# Side-chain replacements in a minibinder for At4g00165

The target was the putative lipid-binding protein At4g00165 from Arabidopsis thaliana.

Target sequence: HVTPGATVKPCPPPPAKQATTKCPRDTLKFGVCGSWLGLVSEVIGTPPSQECCSLIKGLADFEAAVCLCTALKTSILGVAPVKIPVALTLLLNSCGKNVPQGFVC

Starting binder sequence: SIMKELEKLIRELENMLKKEKDSYLRFIIKIVLAQVRRVKRGKGDLKFNYIVLRVFRRMAAEEENPEKKRKIERIVRVLEKLIELMEAQQ

A model of the two together, with the target as the first chain:
């Protein structure tokens, strides 16, 4: 008797938690990522700086996503809500991280 | 010449931007336009453009609205052409 999920991991976790999970880094430091967001034109024109990416180095994808989401939503980076999903995805991917499945910023 | 090809891409993106009212689509058009302009100025980053391409292809694949999907796919094709031009310079 073979179960359909014999090679499948345990039940997937519920969707990633939002807003209530705290970034394990000092969120104010994420202001250095502002240069990447193209402060001159609000357009992403370059990869993020090494300084920006170093802030999430060593974090799990979820932790990095929470940190950047917080910074993007607050006055630290202050990105318009409609732009946040794209900005978050490009930031994470450019720094070697992925947006966790089901994550909603 | 590559310069003429880059100018064609810029014009295409600028025309798309003139017609586009959706803030989300305008933003991704502007991202690609910034890449083409940087390549024209000799400041292109091929590795970064591959990342942008991968992200935008996924966005197109995940887009449920057929009209937005088609528009994202058009933007992706411009970025693909840009990358092709950059690779030809190596």
């Amino acid at each position: 008797h073979v179960t359909p999920g014999a090679t499948v991991k345990p039940c997937p976790p519920p969707p990633a938690k939002q807003a209530t999970t705290k970034c394990p880094r000092d969120t104010l430091k994420f202001g250095v990522c502002g240069s990447w967001l193209g402060l001159v034109s609000e357009v992403i024109g370059t990869p993020p700086s090494q300084e920006c990416c170093s802030l999430i180095k060593g974090l799990a994808d979820f932790e990095a996503a929470v940190c950047l989401c917080t910074a993007l939503k607050t006055s630290i980076l202050g990105v318009a809500p409609v732009k946040i999903p794209v900005a978050l995805t490009l930031l994470l991917n450019s720094c070697g991280k992925n947006v966790p499945q089901g994550f909603v910023c | 010449s590559i310069m003429k090809e880059l100018e064609k891409l810029i014009r295409e993106l600028e025309n798309m931007l003139k017609k586009e009212k959706d803030s989300y689509l305008r933003f991704i058009i502007k991202i690609v336009l910034a890449q083409v302009r940087r390549v024209k100025r000799g400041k292109g980053d091929l590795k970064f453009n591959y990342i942008v391409l991968r992200v935008f292809r996924r966005m197109a694949a995940e887009e449920e609205n057929p009209e937005k999907k088609r528009k994202i796919e058009r933007i992706v094709r411009v970025l693909e052409k840009l990358i092709e031009l950059m690779e030809a310079q190596q």

Nothing here was measured experimentally; the structures and binding effects are all computational predictions.

## Candidate 1: F27N+R38N

Both replacements fell in the binder's helix 2. F27 rested against target I44, K83 and V86, while R38 lay against target G45 and T46 and hydrogen-bonded to the G45 backbone. What followed for predicted binding was severe impairment.

The variant could not be placed reliably on the target. Losing the phenylalanine's hydrophobic surface was a plausible cause, though the two replacements were not separated here. The starting design remained the running best.

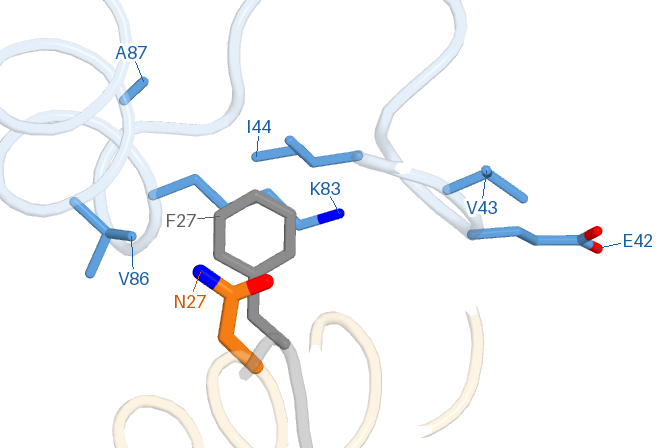
Binder F27N near target I44, K83 and V86, with the old side chain gray, the new one orange and target residues blue. Dashes in these pictures mark polar contacts in a single prediction; the text goes by what most predictions agree on, which may be fewer bonds.

## Candidate 2: K30V

Binder K30, in helix 2, touched target V43. Modelled engagement of the target by the K30V variant persisted essentially unchanged, and the replacement was not kept.

The valine met target S41 instead. Nearby, hydrogen bonds to the target backbone were rearranged, and binder R41 gained a salt bridge to target E42, with no apparent net benefit.

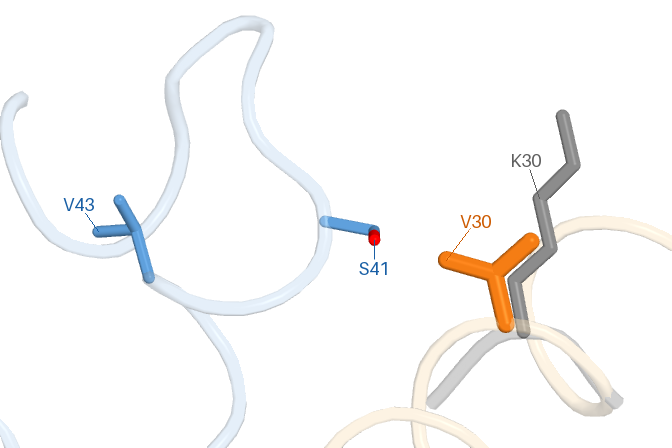
Binder K30V beside target S41 and V43.

## Candidate 3: Y24L+F48Y

Binder Y24, in helix 2, leaned on target V82 and V86, and binder F48, in helix 3, covered target T46 and P47. Predicted binding by the Y24L+F48Y variant surpassed that of the running best, and both replacements were carried forward.

L24 kept only the contact with target V82. Y48 retained the phenylalanine's partners, added target W36, G45 and S94, and hydrogen-bonded to the backbone of target I44. Tyrosine can lie against a proline while offering its hydroxyl to exposed backbone, and leucine suits a small aliphatic patch. Either replacement, or both, could have supplied the gain.

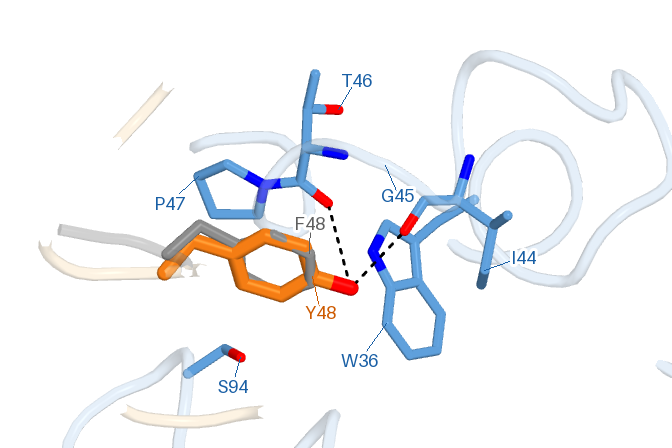
Binder F48Y among target W36, I44, G45, T46, P47 and S94.

## Candidate 4: R37K+Y48F

Binder R37, in helix 2, only grazed target E42, whereas binder Y48 made the broad contacts just described. Computed binding after R37K+Y48F remained comparable, so the running best stood.

K37 found no lasting partner. F48 still reached target W36, G45, T46 and P47, but lost S94 and the hydrogen bond. This suggested that the ring mattered more than its hydroxyl, and cautioned against crediting the previous gain to tyrosine alone.

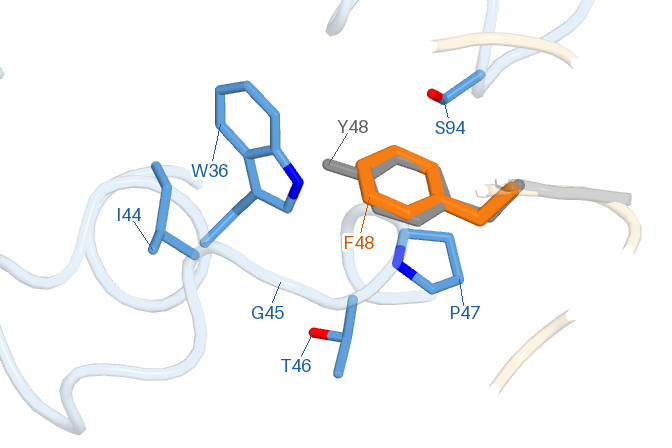
Binder Y48F with target W36, I44, T46, P47 and S94.

## Candidate 5: K4E+Q35S+I51V

In the binder, K4 of helix 1 had no regular target partner, Q35 of helix 2 touched target G45, and I51 of helix 3 touched target N93. With K4E+Q35S+I51V applied, binding was expected to stay much the same, and none was adopted.

E4 stayed out of the interface, S35 just brushed target G45, and V51 still reached target N93. Positions 35 and 51 seemed to tolerate shorter side chains, at least in this combination.

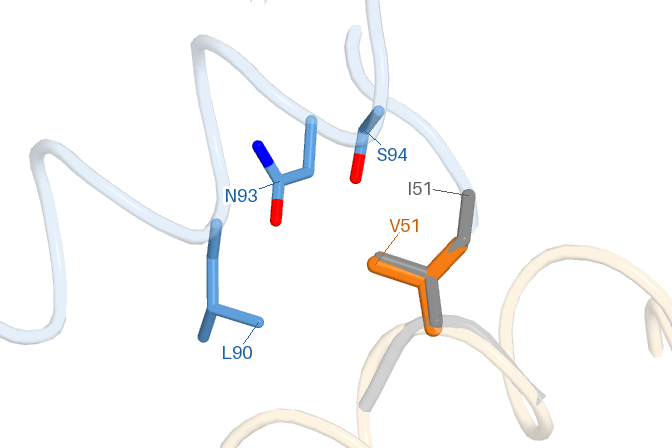
Binder I51V near target L90, N93 and S94.

## Candidate 6: I31V+R54Y

Binder I31, in helix 2, sat against target I44, and binder R54, in helix 3, hydrogen-bonded to target N93. The predicted consequence of I31V+R54Y was a large impairment of binding, and the pair was dropped.

V31 still met target I44, but Y54 lost the hydrogen bond and hardly reached target N93. A rigid ring may have been a poor substitute for arginine's flexible donor group, or the smaller valine may have loosened the hydrophobic fit. Neither effect was isolated.

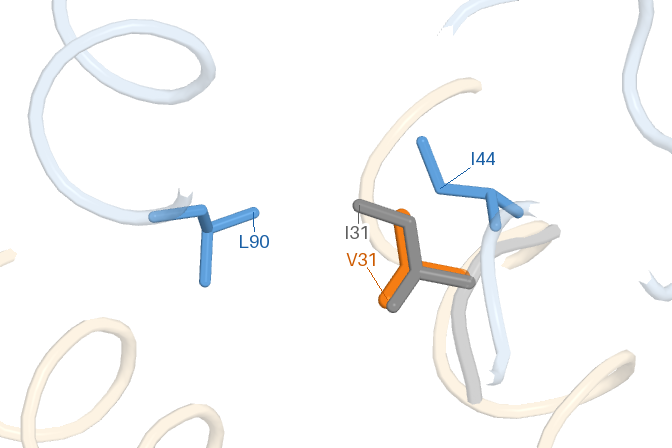
Binder I31V with target I44 and L90.

## Candidate 7: K30L

In the running best, binder K30 no longer had a consistent target partner. Predicted engagement by the K30L variant held about level, leaving the running best in place.

The leucine made no lasting contact either. As with valine earlier, a hydrophobic side chain seemed to offer little at this peripheral site.

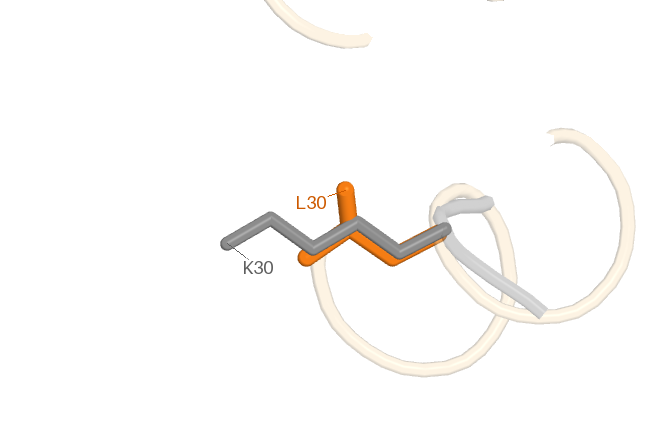
Binder K30L, with no target residue close enough to be drawn.

## Candidate 8: F27W+I31F+M59W

Binder F27 and I31, in helix 2, contacted target K83 and I44 respectively, and binder M59, in helix 3, contacted target V86. Modelled binding by the F27W+I31F+M59W variant trailed far behind that of the running best, which was retained.

W27 spread across target I44, K83, V86 and A87, F31 added target L90, and W59 stayed on target V86. However, binder A34 and D45 lost their contacts with target E42 and P47, and binder Y48 lost its backbone hydrogen bond. The combined bulk may have shifted how the binder sat, so touching more residues did not mean fitting better.

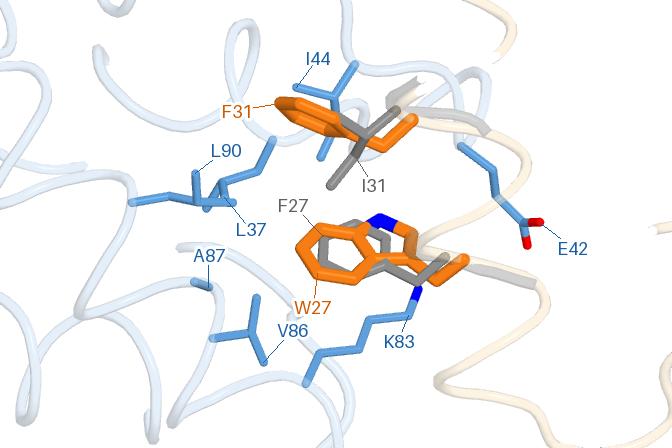
Binder F27W+I31F among target I44, K83, V86, A87 and L90.

## Candidate 9: V52L

Binder V52, in helix 3, rested on target L90. Predicted binding after V52L probably deteriorated, and valine was kept.

Leucine met the same partner, while contacts shifted elsewhere: binder F27 gained target L39, but binder A34 and D45 again lost their partners. The longer side chain may have nudged an already snug fit, though the outcome itself was uncertain.

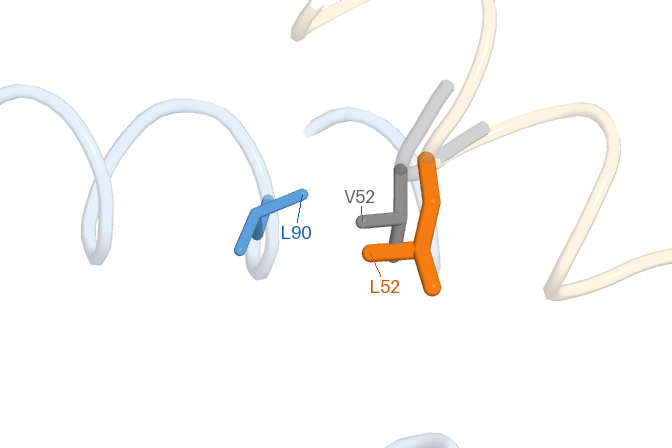
Binder V52L beside target L90.

## Candidate 10: Y48W+V76I

Binder Y48 lay against target W36, G45 through P47 and S94, and hydrogen-bonded to the I44 backbone. Binder V76, in helix 4, was outside the interface. With Y48W+V76I applied, the hold on the target was expected to weaken, and neither was carried forward.

W48 still made broad contacts, now including target L90, but lacked the hydrogen bond, and I76 found no partner. Binder L24 and I31 parted from target V82 and I44. Since phenylalanine had been tolerated without that bond, tryptophan's size was the likelier problem, although an effect of V76I could not be excluded.

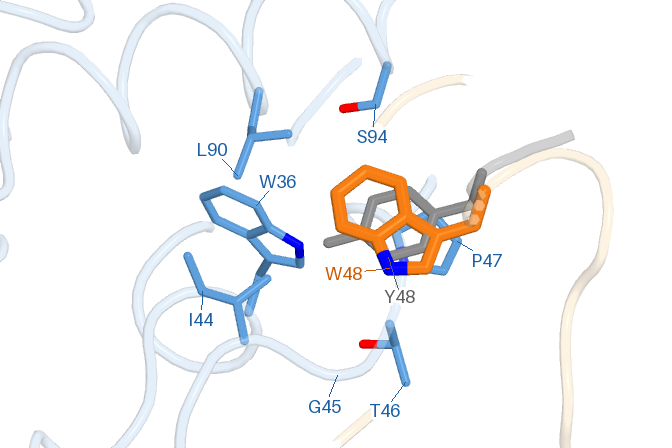
Binder Y48W among target W36, I44, T46, P47, L90 and S94.

## Candidate 11: F56L

Binder F56, in helix 3, only skimmed target V86. The F56L replacement brought no clear net effect on computed binding and was not kept.

L56 made no persistent contact. Binder M59 lost target V86, while binder R38 gained a salt bridge to target E42. The ring at position 56 appeared dispensable.

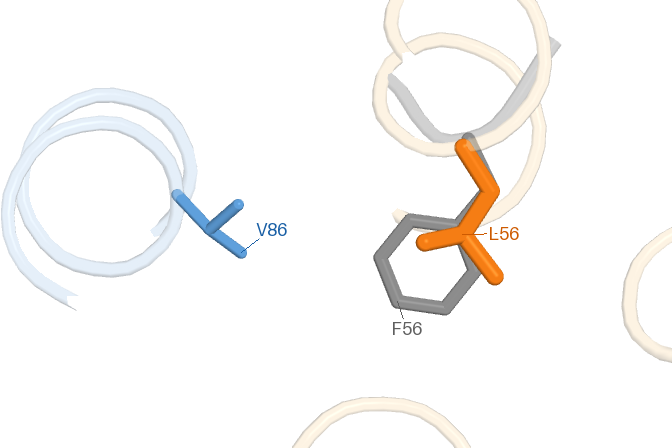
Binder F56L near target V86.

## Candidate 12: R38N

Binder R38, in helix 2, lay along target G45 and T46. Predicted engagement by the R38N variant intensified, making it the new running best.

N38 hydrogen-bonded to the backbone of target G45. Glycine leaves its backbone accessible, and a short amide may fit there with less loss of freedom than a long arginine. The result also pointed to F27N as the likely cause of the first candidate's decline, although the surrounding design had since changed.

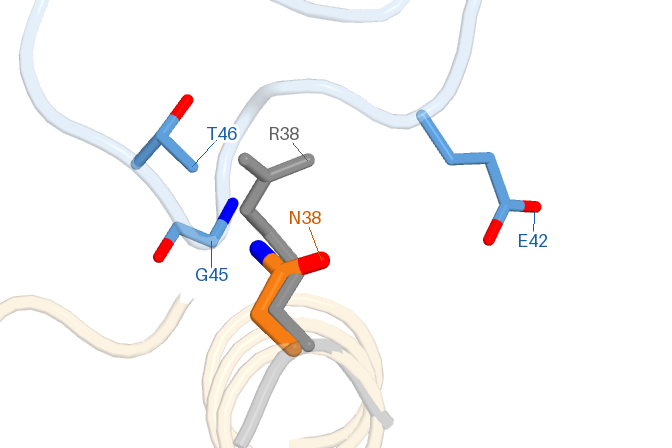
Binder R38N with target E42, G45 and T46.

## Candidate 13: K30L+E67V+E84K

Binder K30 now brushed target I44, while binder E67 and E84, in helix 4, had no stable target contacts. Modelled binding by the K30L+E67V+E84K variant slightly surpassed that of the running best, and all three were carried forward.

L30 only grazed target S41, and V67 and K84 stayed out of the interface. Binder F27 traded target I44 for L39, while binder N38 and Y48 lost hydrogen bonds to target G45 and W36 respectively. These contacts did not explain the small gain, and K30L alone had earlier made little difference.

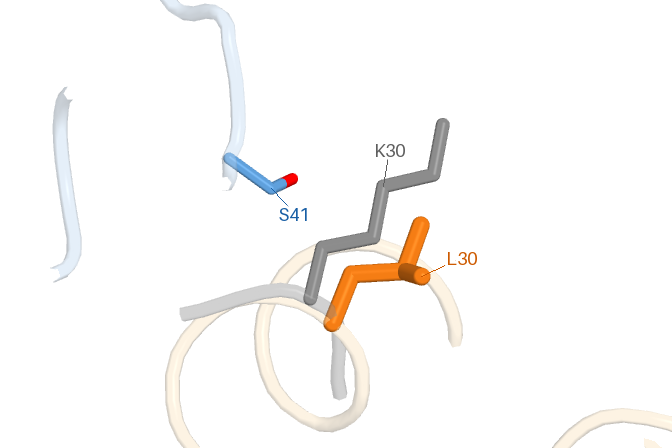
Binder K30L beside target S41.

## Candidate 14: F27D+F56V

Binder F27 nestled against target L39 and K83, and binder F56 lightly touched target V86. Predicted binding after F27D+F56V deteriorated sharply, and the pair was discarded.

No reliable arrangement of the complex emerged. Aspartate put a charge where a ring had met a largely hydrophobic surface, which would be costly to bury. The first candidate's similar result and the tolerance of F56L made F27D the likelier cause, though F56V was never tested alone.

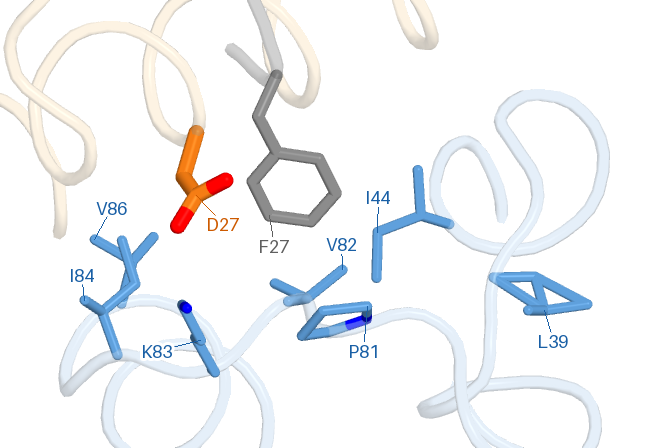
Binder F27D near target L39, I44, V82, K83 and V86.

## The overall best design

Candidate 13 finished on top, differing from the start by Y24L+K30L+R38N+F48Y+E67V+E84K. Its predicted binding was far better than the starting design's, and its interface was modelled with confidence.

Final binder sequence: SIMKELEKLIRELENMLKKEKDSLLRFIILIVLAQVRNVKRGKGDLKYNYIVLRVFRRMAAEEENPVKKRKIERIVRVLEKLIKLMEAQQ

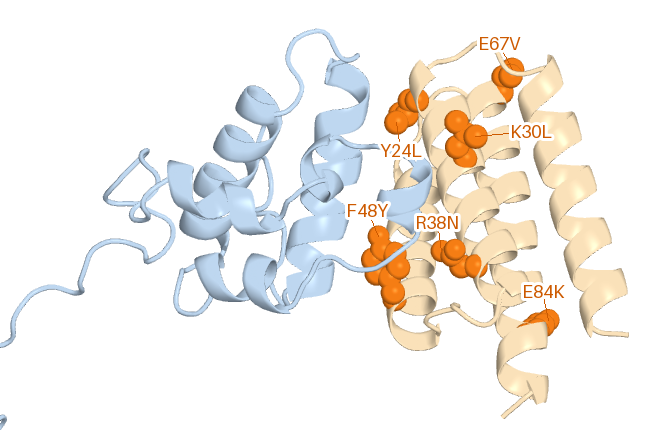
The whole final complex, with the target pale blue, the binder pale orange and side chains that differ from the start as orange spheres.

## What this target wants from a binder

The predictions favored a hydrophobic face on binder helices 2 and 3. Along helix 2, L24 met target V82, F27 met target L39 and K83, and I31 met target S41 and I44. Along helix 3, V52 and V55 covered target L90, with M59 on target V86. Phenylalanine at 27 and moderately sized nonpolar side chains around it appeared to suit this surface.

For the target stretch from I44 to P47, the predictions favored tyrosine or phenylalanine at binder position 48, and a short, neutral asparagine over arginine at 38. Binder A34, Q35, D45 and I51 added contacts with target E42, G45, P47 and N93 respectively, while binder position 30 tolerated quite different side chains.

The predictions argued against small polar or charged residues at binder position 27, against combining I31V with R54Y, and against extra bulk: larger aromatics at 27, 31 and 59 together, probably tryptophan at 48, and, less certainly, leucine at 52.